A minibinder against 3-hydroxyacyl-CoA dehydrogenase

A lysine reaches out from a loop of the target, a 3-hydroxyacyl-CoA dehydrogenase from Rhodospirillales, and meets both helices of a 74-residue minibinder. Its hydrocarbon stem offers a surface for packing, and its tip offers a positive charge. All structures and binding effects described here are computed, not measured.

The target sequence is: MSDNPVTVLVAGSGVMGKGIAASFARGGLTTGILSRNPENVGAVEPGITVLGTLPDTPPELIVETIPEVMDLKLALNAEIEAAYQGDVVLGSNTSSLPLQQLANALRYPEAFCGIHYFQPADITPIVEVARVSQSRDDTIARAVTLLRQAAKMPITLAEPIDGLLVNRLQHALHHEAYYLIEQGICTARDIDLVAKQLLGPRMSVTGMIEQKDISGLDTHALAQRELIPALHLSREPSPVPQKKYEDNNLGAKTGIGFYDWRQMDVPGYKQQTGALLTAVLALLDRDRPDGPPNAPDNPPENAPESANDA

The starting binder sequence is: GRRARYEELQARMRVLEARHAELLRLYRESAADGDADPAETAELLSRYYDVAEQQQQIKEIEEELFGWGENSAF

The two are predicted to dock like this:
């Protein structure tokens, strides 16, 4: 049987796996999908090879995106290591399993990192590349290089923190939002109005951090002194979504969540909002100025002349 | 309607969750048993994998019909 060499192999043929493979193939990389049942994978983007077994020649990168079950990932990773002896960058797309625990079970954890995609994986540009404690620099560099060839914007994280970057920021925002709802300060509709009309548009243009350079770090630092002590810093999940979960009010899929979806054409709304978001991102990509400027070199030495307490 | 379709998917998921728990237990017992037949351990892993893939497919159907998951850009 002839070898079927590929540069990138995606292990897993679900929706995420197909989208990941499509992005690499569009980048001109020879791409395969590994499936236990290759005849059942269905349609894939042209040029992708569907494989039933690991190729004889190690790929440069394997992205593992099989079901979110630790024992299955451990077994697959052991098979990959038996075949290639760590001579391949191994990335896991897991969102729920502890990356460091996956790494600690490897013989060659220095060749391992998290590579976390967002749906739709073929077109969403942000990918989180998370180091584990053993990851080598060249492992991360190789993963980043291949992701950039696939038109991704990889964000490297120095540690495999719970939730990684995007989900930690999102849940921090929700933690305060649910607190305000719980306390009767405002409604879910008020929160969404602010998000859609102020916070979202501004962040899409000047981000979170660039905006504070623009508005002034003196103003921001002083506001932080006043506001951080007042923020909701509980380590307990908010009772607001927990009670909805307990009541089986799970949102649009059950008809009731924070809103009443029972009279809404939910598939049509999903299509409409997805198309709008895609159009906004295209507009921003076309018209956003180059910026922000680079971070300063080395520690800055702009000490204020009069930094005395008054 | 939508509620009934969602409830059908959840009923299928509950059956698969029971199978998942059973196969996980059997697989872990077989894998930890020094006297276990390696072919039997591999068959348990394969069946366990099949159930996990079916659960993933149900979640994908649910997301397509009803909404976006935690890791969706949209």
């Amino acid at each position: 049987m002839s070898d079927n060499p590929v540069t990138v192999l995606v292990a897993g043929s679900g929706v995420m796996g197909k989208g990941i493979a499509a992005s690499f193939a569009r980048g001109g990389l020879t791409t395969g999908i590994l499936s236990r049942n290759p005849e059942n994978v269905g349609a894939v983007e042209p040029g992708i090879t569907v494989l039933g077994t690991l190729p004889d020649t190690p790929p440069e990168l394997i992205v593992e995106t099989i079901p979110e079950v630790m024992d299955l990932k451990l077994a697959l990773n052991a098979e990959i290591e038996a075949a290639y002896q760590g001579d391949v960058v191994l990335g896991s797309n897991t969102s729920s399993l502890p990356l460091q625990q996956l790494a600690n079970a490897l013989r060659y954890p220095e060749a391992f990192c998290g590579i976390h995609y967002f749906q739709p994986a073929d077109i969403t540009p942000i990918v989180e590349v998370a180091r584990v404690s053993q990851s080598r620099d060249d492992t991360i560099a190789r993963a980043v290089t291949l992701l950039r060839q696939a038109a991704k914007m990889p964000i490297t994280l120095a540690e495999p923190i719970d939730g990684l970057l995007v989900n930690r920021l999102q849940h921090a925002l929700h933690h305060e939002a649910y607190y305000l709802i719980e306390q009767g300060i405002c409604t879910a509709r008020d929160i969404d109005l602010v998000a859609k009309q102020l916070l979202g548009p501004r962040m899409s243009v000047t981000g979170m951090i660039e905006q504070k350079d623009i508005s002034g770090l003196d103003t921001h630092a002083l506001a932080q002194r006043e506001l951080i002590p007042a923020l909701h810093l509980s380590r307990e999940p908010s009772p607001v979504p927990q009670k909805k979960y307990e009541d089986n009010n799970l949102g649009a899929k059950t008809g009731i969540g924070f809103y009443d979806w029972r009279q809404m054409d939910v598939p049509g709304y999903k299509q409409q909002t997805g198309a709008l978001l895609t159009a906004v991102l295209a507009l921003l990509d076309r018209d956003r100025p180059d910026g922000p400027p680079n971070a300063p070199d080395n520690p800055p030495e702009n000490a204020p002349e009069s930094a005395n307490d008054a | 309607g939508r509620r009934a379709r969602y409830e059908e998917l959840q009923a299928r998921m509950r059956v698969l969750e029971a199978r998942h728990a059973e196969l996980l237990r059997l697989y872990r017992e077989s894998a930890a048993d020094g006297d276990a037949d390696p072919a039997e351990t591999a068959e348990l892993l394969s069946r366990y994998y099949d159930v996990a893939e079916q659960q993933q497919q149900i979640k994908e159907i649910e997301e397509e019909l009803f909404g976006w998951g935690e890791n969706s850009a949209f």

That lysine is the target's Lys253. Elsewhere, the binder's helices lie against target Arg36 and the stretch from Ile66 to Ala75, while its tail runs past target Gln119. Each mutant is compared with the parent, meaning the best design so far.

With leucine in place of Ala73, in the binder's tail, predicted affinity is retained from the parent. The longer side chain leaves target Thr124 and reaches Leu277 and Leu281, while the backbone keeps its hydrogen bonding to Gln119. That main-chain pairing, available to either residue, may matter more than where the side chain rests. Alanine stays.

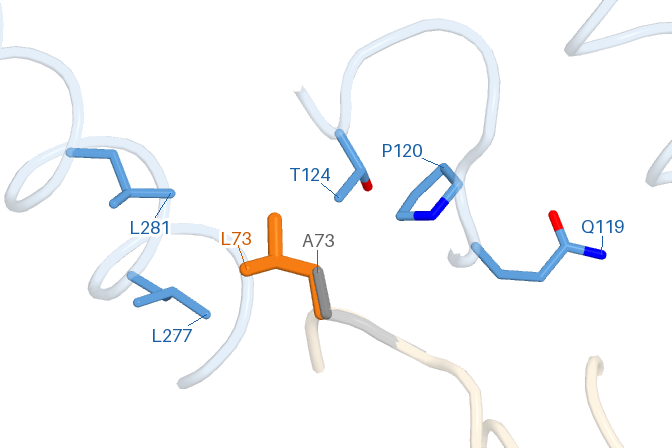
Leucine in place of binder Ala73 near target Gln119, Thr124, Leu277 and Leu281, with the old side chain gray, the new one orange and target residues blue. In every panel, a dashed line is a polar contact in that particular model; the text counts only contacts that most of the models share.

The verdict on glutamine in place of Glu64, in the second helix, is unchanged predicted binding. Both residues hydrogen-bond to target Lys270 through their backbone, which probably explains why removing the negative charge makes little difference. The parent is kept.

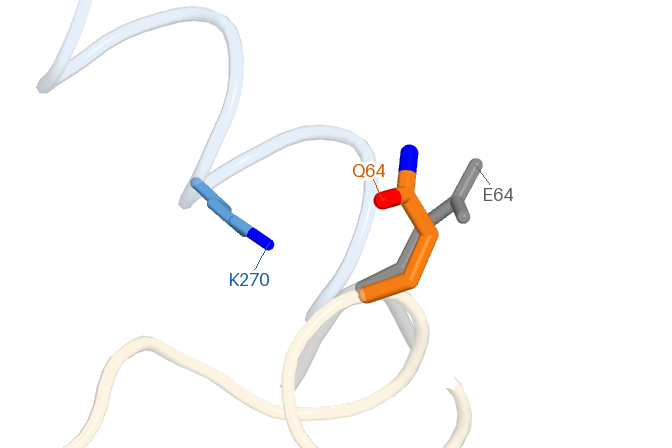
Glutamine in place of binder Glu64, shown with target Lys270.

The form with aspartate in place of Glu64 is predicted to grip the target about as tightly as the parent. This mutation keeps the charge and shortens the side chain, and the backbone bond to Lys270 again survives. Neither charge nor reach appears critical here, and glutamate remains.

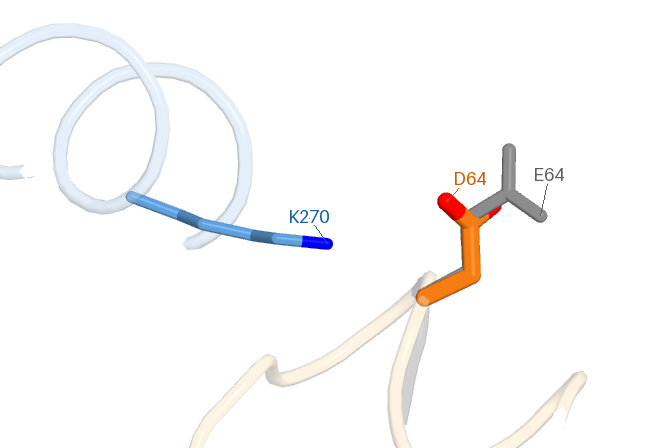
Aspartate in place of binder Glu64, shown with target Lys270.

For glutamate in place of Tyr6, in the first helix, computed affinity holds at about the parent's level. The tyrosine lies against target Leu250, Lys253 and Thr254. Glutamate gives up Leu250, keeps the other contacts and adds a salt bridge to Lys253. Elsewhere, binder Gln10 gains a hydrogen bond to target Asn248, and binder Trp68 settles against Pro120. These additions bring no clear benefit, so the mutation is not carried forward.

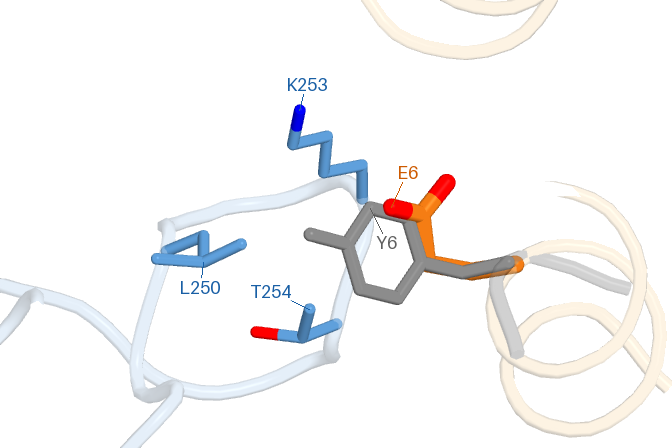
Glutamate in place of binder Tyr6, beside target Leu250, Lys253 and Thr254.

The predicted verdict on glutamate in place of Gln56, in the second helix, is essentially unchanged binding. The two side chains are nearly the same shape and both rest on target Pro67, a contact that needs no particular charge. Binder Asn71 loses its packing against target His116 at no evident cost. The parent stands.

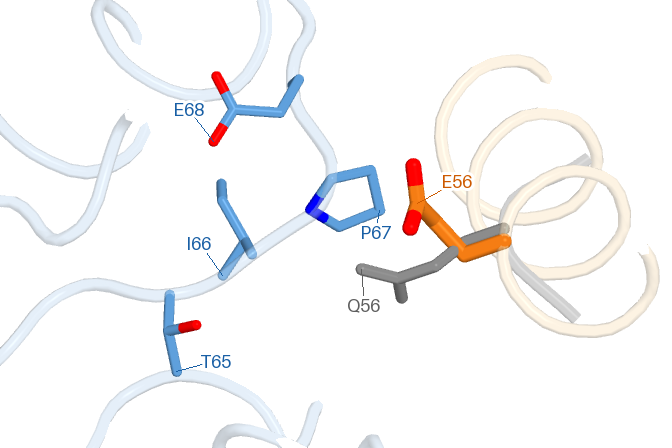
Glutamate in place of binder Gln56, beside target Thr65, Ile66, Pro67 and Glu68.

The mutant with tyrosine in place of Glu62, further along that helix, is predicted to hold the target less tightly. Glutamate both packs against target Lys253 and pairs with its charge, whereas tyrosine finds no lasting partner. Binder Gln56 also slips off target Pro67. The lost salt bridge is a likely cause, though the ring's bulk could contribute. Glu62 is kept.

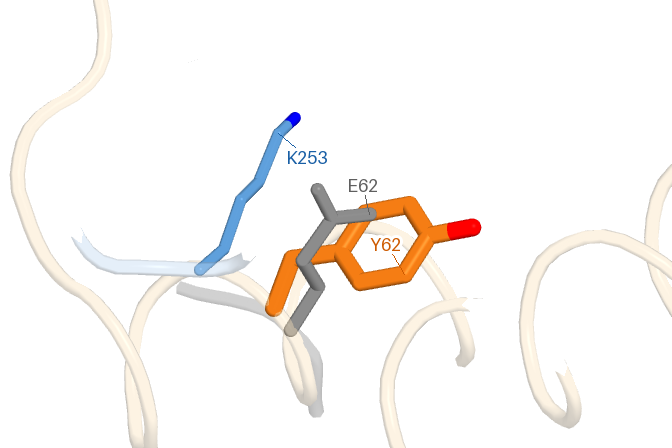
Tyrosine in place of binder Glu62, shown with target Lys253.

With methionine in place of Ala52, also in the second helix, predicted affinity falls far below the parent's. Alanine sets its small methyl group against target Pro67. The mutant cannot be placed on the target with confidence, so its contacts cannot be read. A plausible inference is that the helix passes too close to the proline to admit a long side chain. Alanine remains.

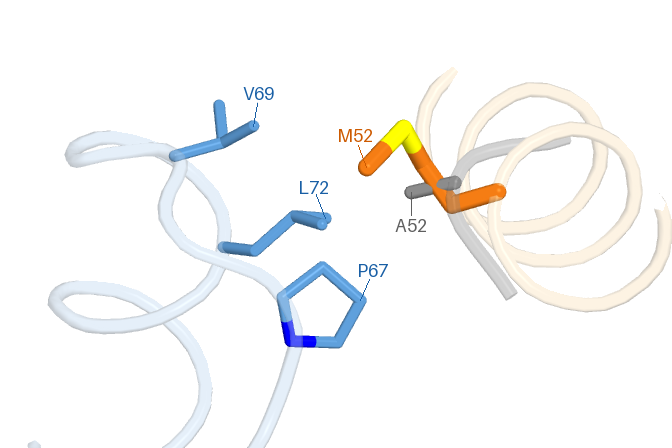
Methionine in place of binder Ala52, with target Pro67, Val69 and Leu72.

The verdict on tryptophan in place of Tyr49, about a helical turn earlier, is improved predicted binding. Tyrosine lies against target Arg36, Ile66 and Leu72, and tryptophan keeps these neighbors while extending to Leu76. A broad aromatic face suits both aliphatic side chains and the stem of an arginine, so the gain probably comes from covering this patch more fully. This mutant becomes the parent.

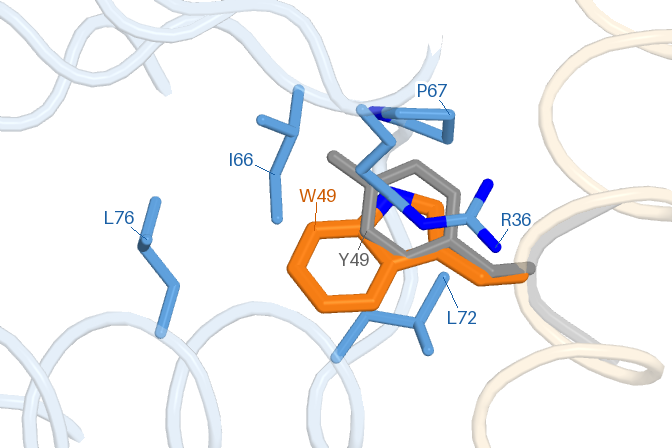
Tryptophan in place of binder Tyr49, among target Arg36, Ile66, Pro67, Leu72 and Leu76.

The form with tryptophan in place of Glu53, on the same helical face, is expected to grip less tightly than the new parent. Glutamate makes a salt bridge with target Arg36 and rests on Pro67, and tryptophan trades both for contact with Gly14. Binder Ser46 also loses a backbone hydrogen bond to Arg36, and Trp49 loses touch with Leu76. The ring seems to remove a useful charge pair and unsettle its neighbors, so Glu53 stays.

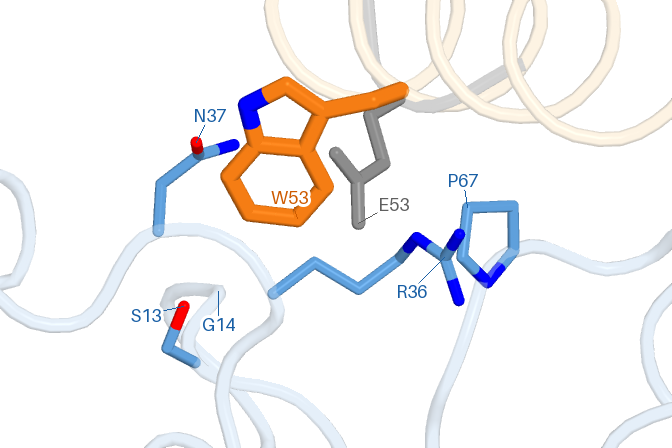
Tryptophan in place of binder Glu53, near target Gly14, Arg36 and Pro67.

For leucine in place of Tyr48, next to the binder's Trp49, computed affinity improves over the parent. Tyrosine touches target Val69 and Leu72, while leucine keeps only Leu72. However, binder Leu24 now packs against target Asp71, and binder Leu45 against Leu72. The smaller side chain may let both helices settle more snugly here, which shows why a mutation must be read together with its surroundings. This mutant is the new parent, carrying Leu48 and Trp49.

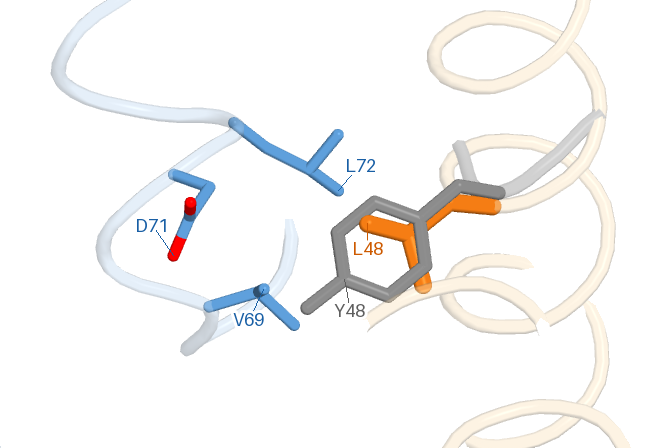
Leucine in place of binder Tyr48, beside target Val69, Asp71 and Leu72.

The verdict on isoleucine in place of Leu65, late in the second helix, is unchanged binding in the prediction. Either side chain only grazes target Val266 and Pro267, so moving the branch point has little interface to affect. Leucine stays.

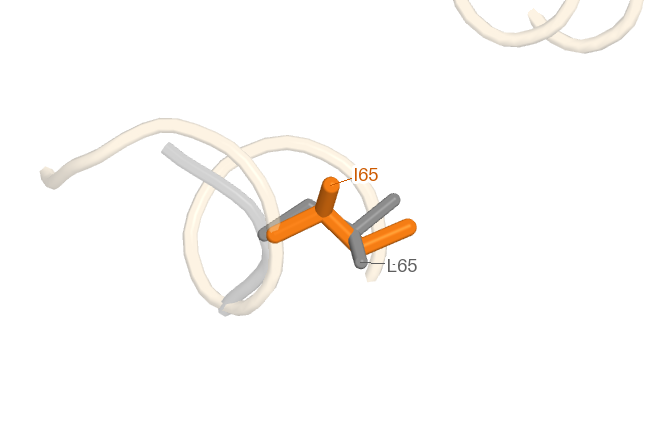
Isoleucine in place of binder Leu65, with no target residue near enough to be drawn.

The mutant with leucine in place of Tyr6 is predicted to hold on about as tightly as the parent. Like glutamate earlier, leucine keeps target Lys253 and Thr254 and lets go of Leu250. Binder Arg2 also loses its hydrogen bonds to the backbone of target Trp261 and Met264. Since acidic and aliphatic replacements are both tolerated, the ring appears dispensable, although the parent keeps it.

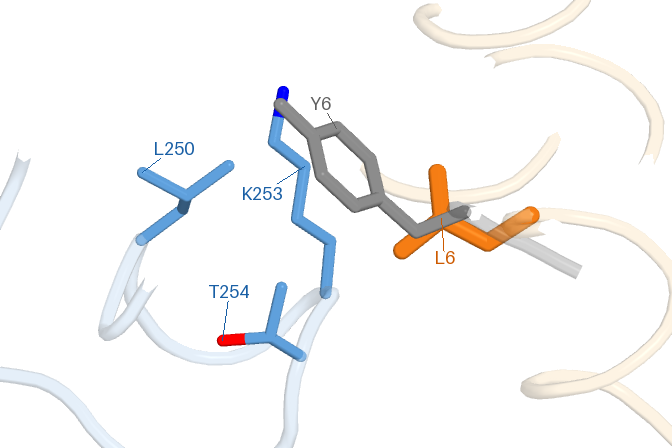
Leucine in place of binder Tyr6, beside target Leu250, Lys253 and Thr254.

With leucine in place of Arg2, at the start of the first helix, modelled affinity is retained. In the parent, arginine hydrogen-bonds to the backbone of target Ala252, Trp261 and Met264 and lies against Lys253 and Val266. Leucine keeps only Val266, and binder Glu63 loses its backbone bond to target Lys270. The contacts do not explain why so much can go at so little cost. The mutation is not adopted.

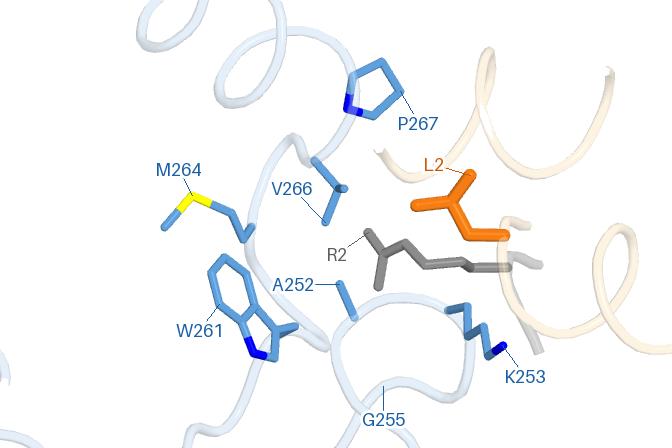
Leucine in place of binder Arg2, near target Ala252, Lys253, Trp261, Met264 and Val266.

The predicted verdict on methionine in place of Arg2 is about the same binding as the parent. Methionine also forgoes the hydrogen bonds, but packs along target Lys253, Val266 and Pro267. Together with the leucine mutant, this suggests that arginine's bonds bring little net benefit, perhaps because water competes for the same groups. Arginine remains.

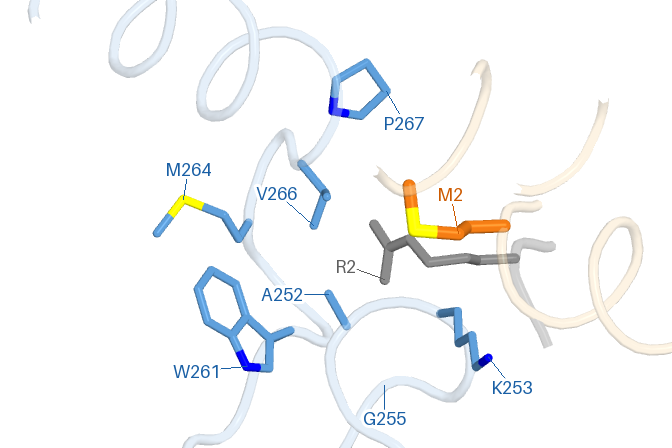
Methionine in place of binder Arg2, near target Lys253, Trp261, Met264, Val266 and Pro267.

The best design overall has tryptophan in place of Tyr49 and leucine in place of Tyr48. It is predicted to bind far better than the starting binder, and its interface is modelled with confidence. In this model Trp49 lies on target Arg36, Ile66 and Leu72 but no longer on Leu76, so that contact is an uncertain explanation for its benefit.

The final binder sequence is: GRRARYEELQARMRVLEARHAELLRLYRESAADGDADPAETAELLSRLWDVAEQQQQIKEIEEELFGWGENSAF

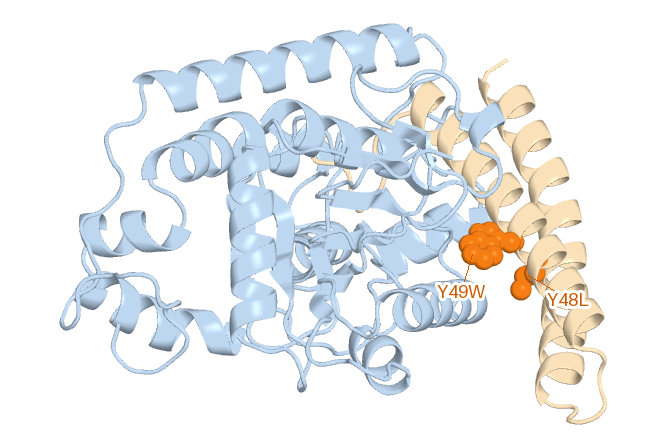
The whole final complex, with the target pale blue, the binder pale orange and the side chains that differ from the start as orange spheres.

The predictions favor a binder whose second helix fits closely against the target's Arg36, Ile66, Pro67 and Leu72. That means a broad aromatic side chain at binder position 49, leucine rather than tyrosine at 48, and a small residue such as alanine at 52. They also favor glutamates at 53 and 62, paired with target Arg36 and Lys253. Binder positions 2, 6, 56, 64, 65 and 73 tolerate the replacements tried, without a clear gain. The changes to avoid, on these predictions, are a long side chain facing Pro67 from position 52 and an aromatic ring in place of either of those salt-bridging glutamates.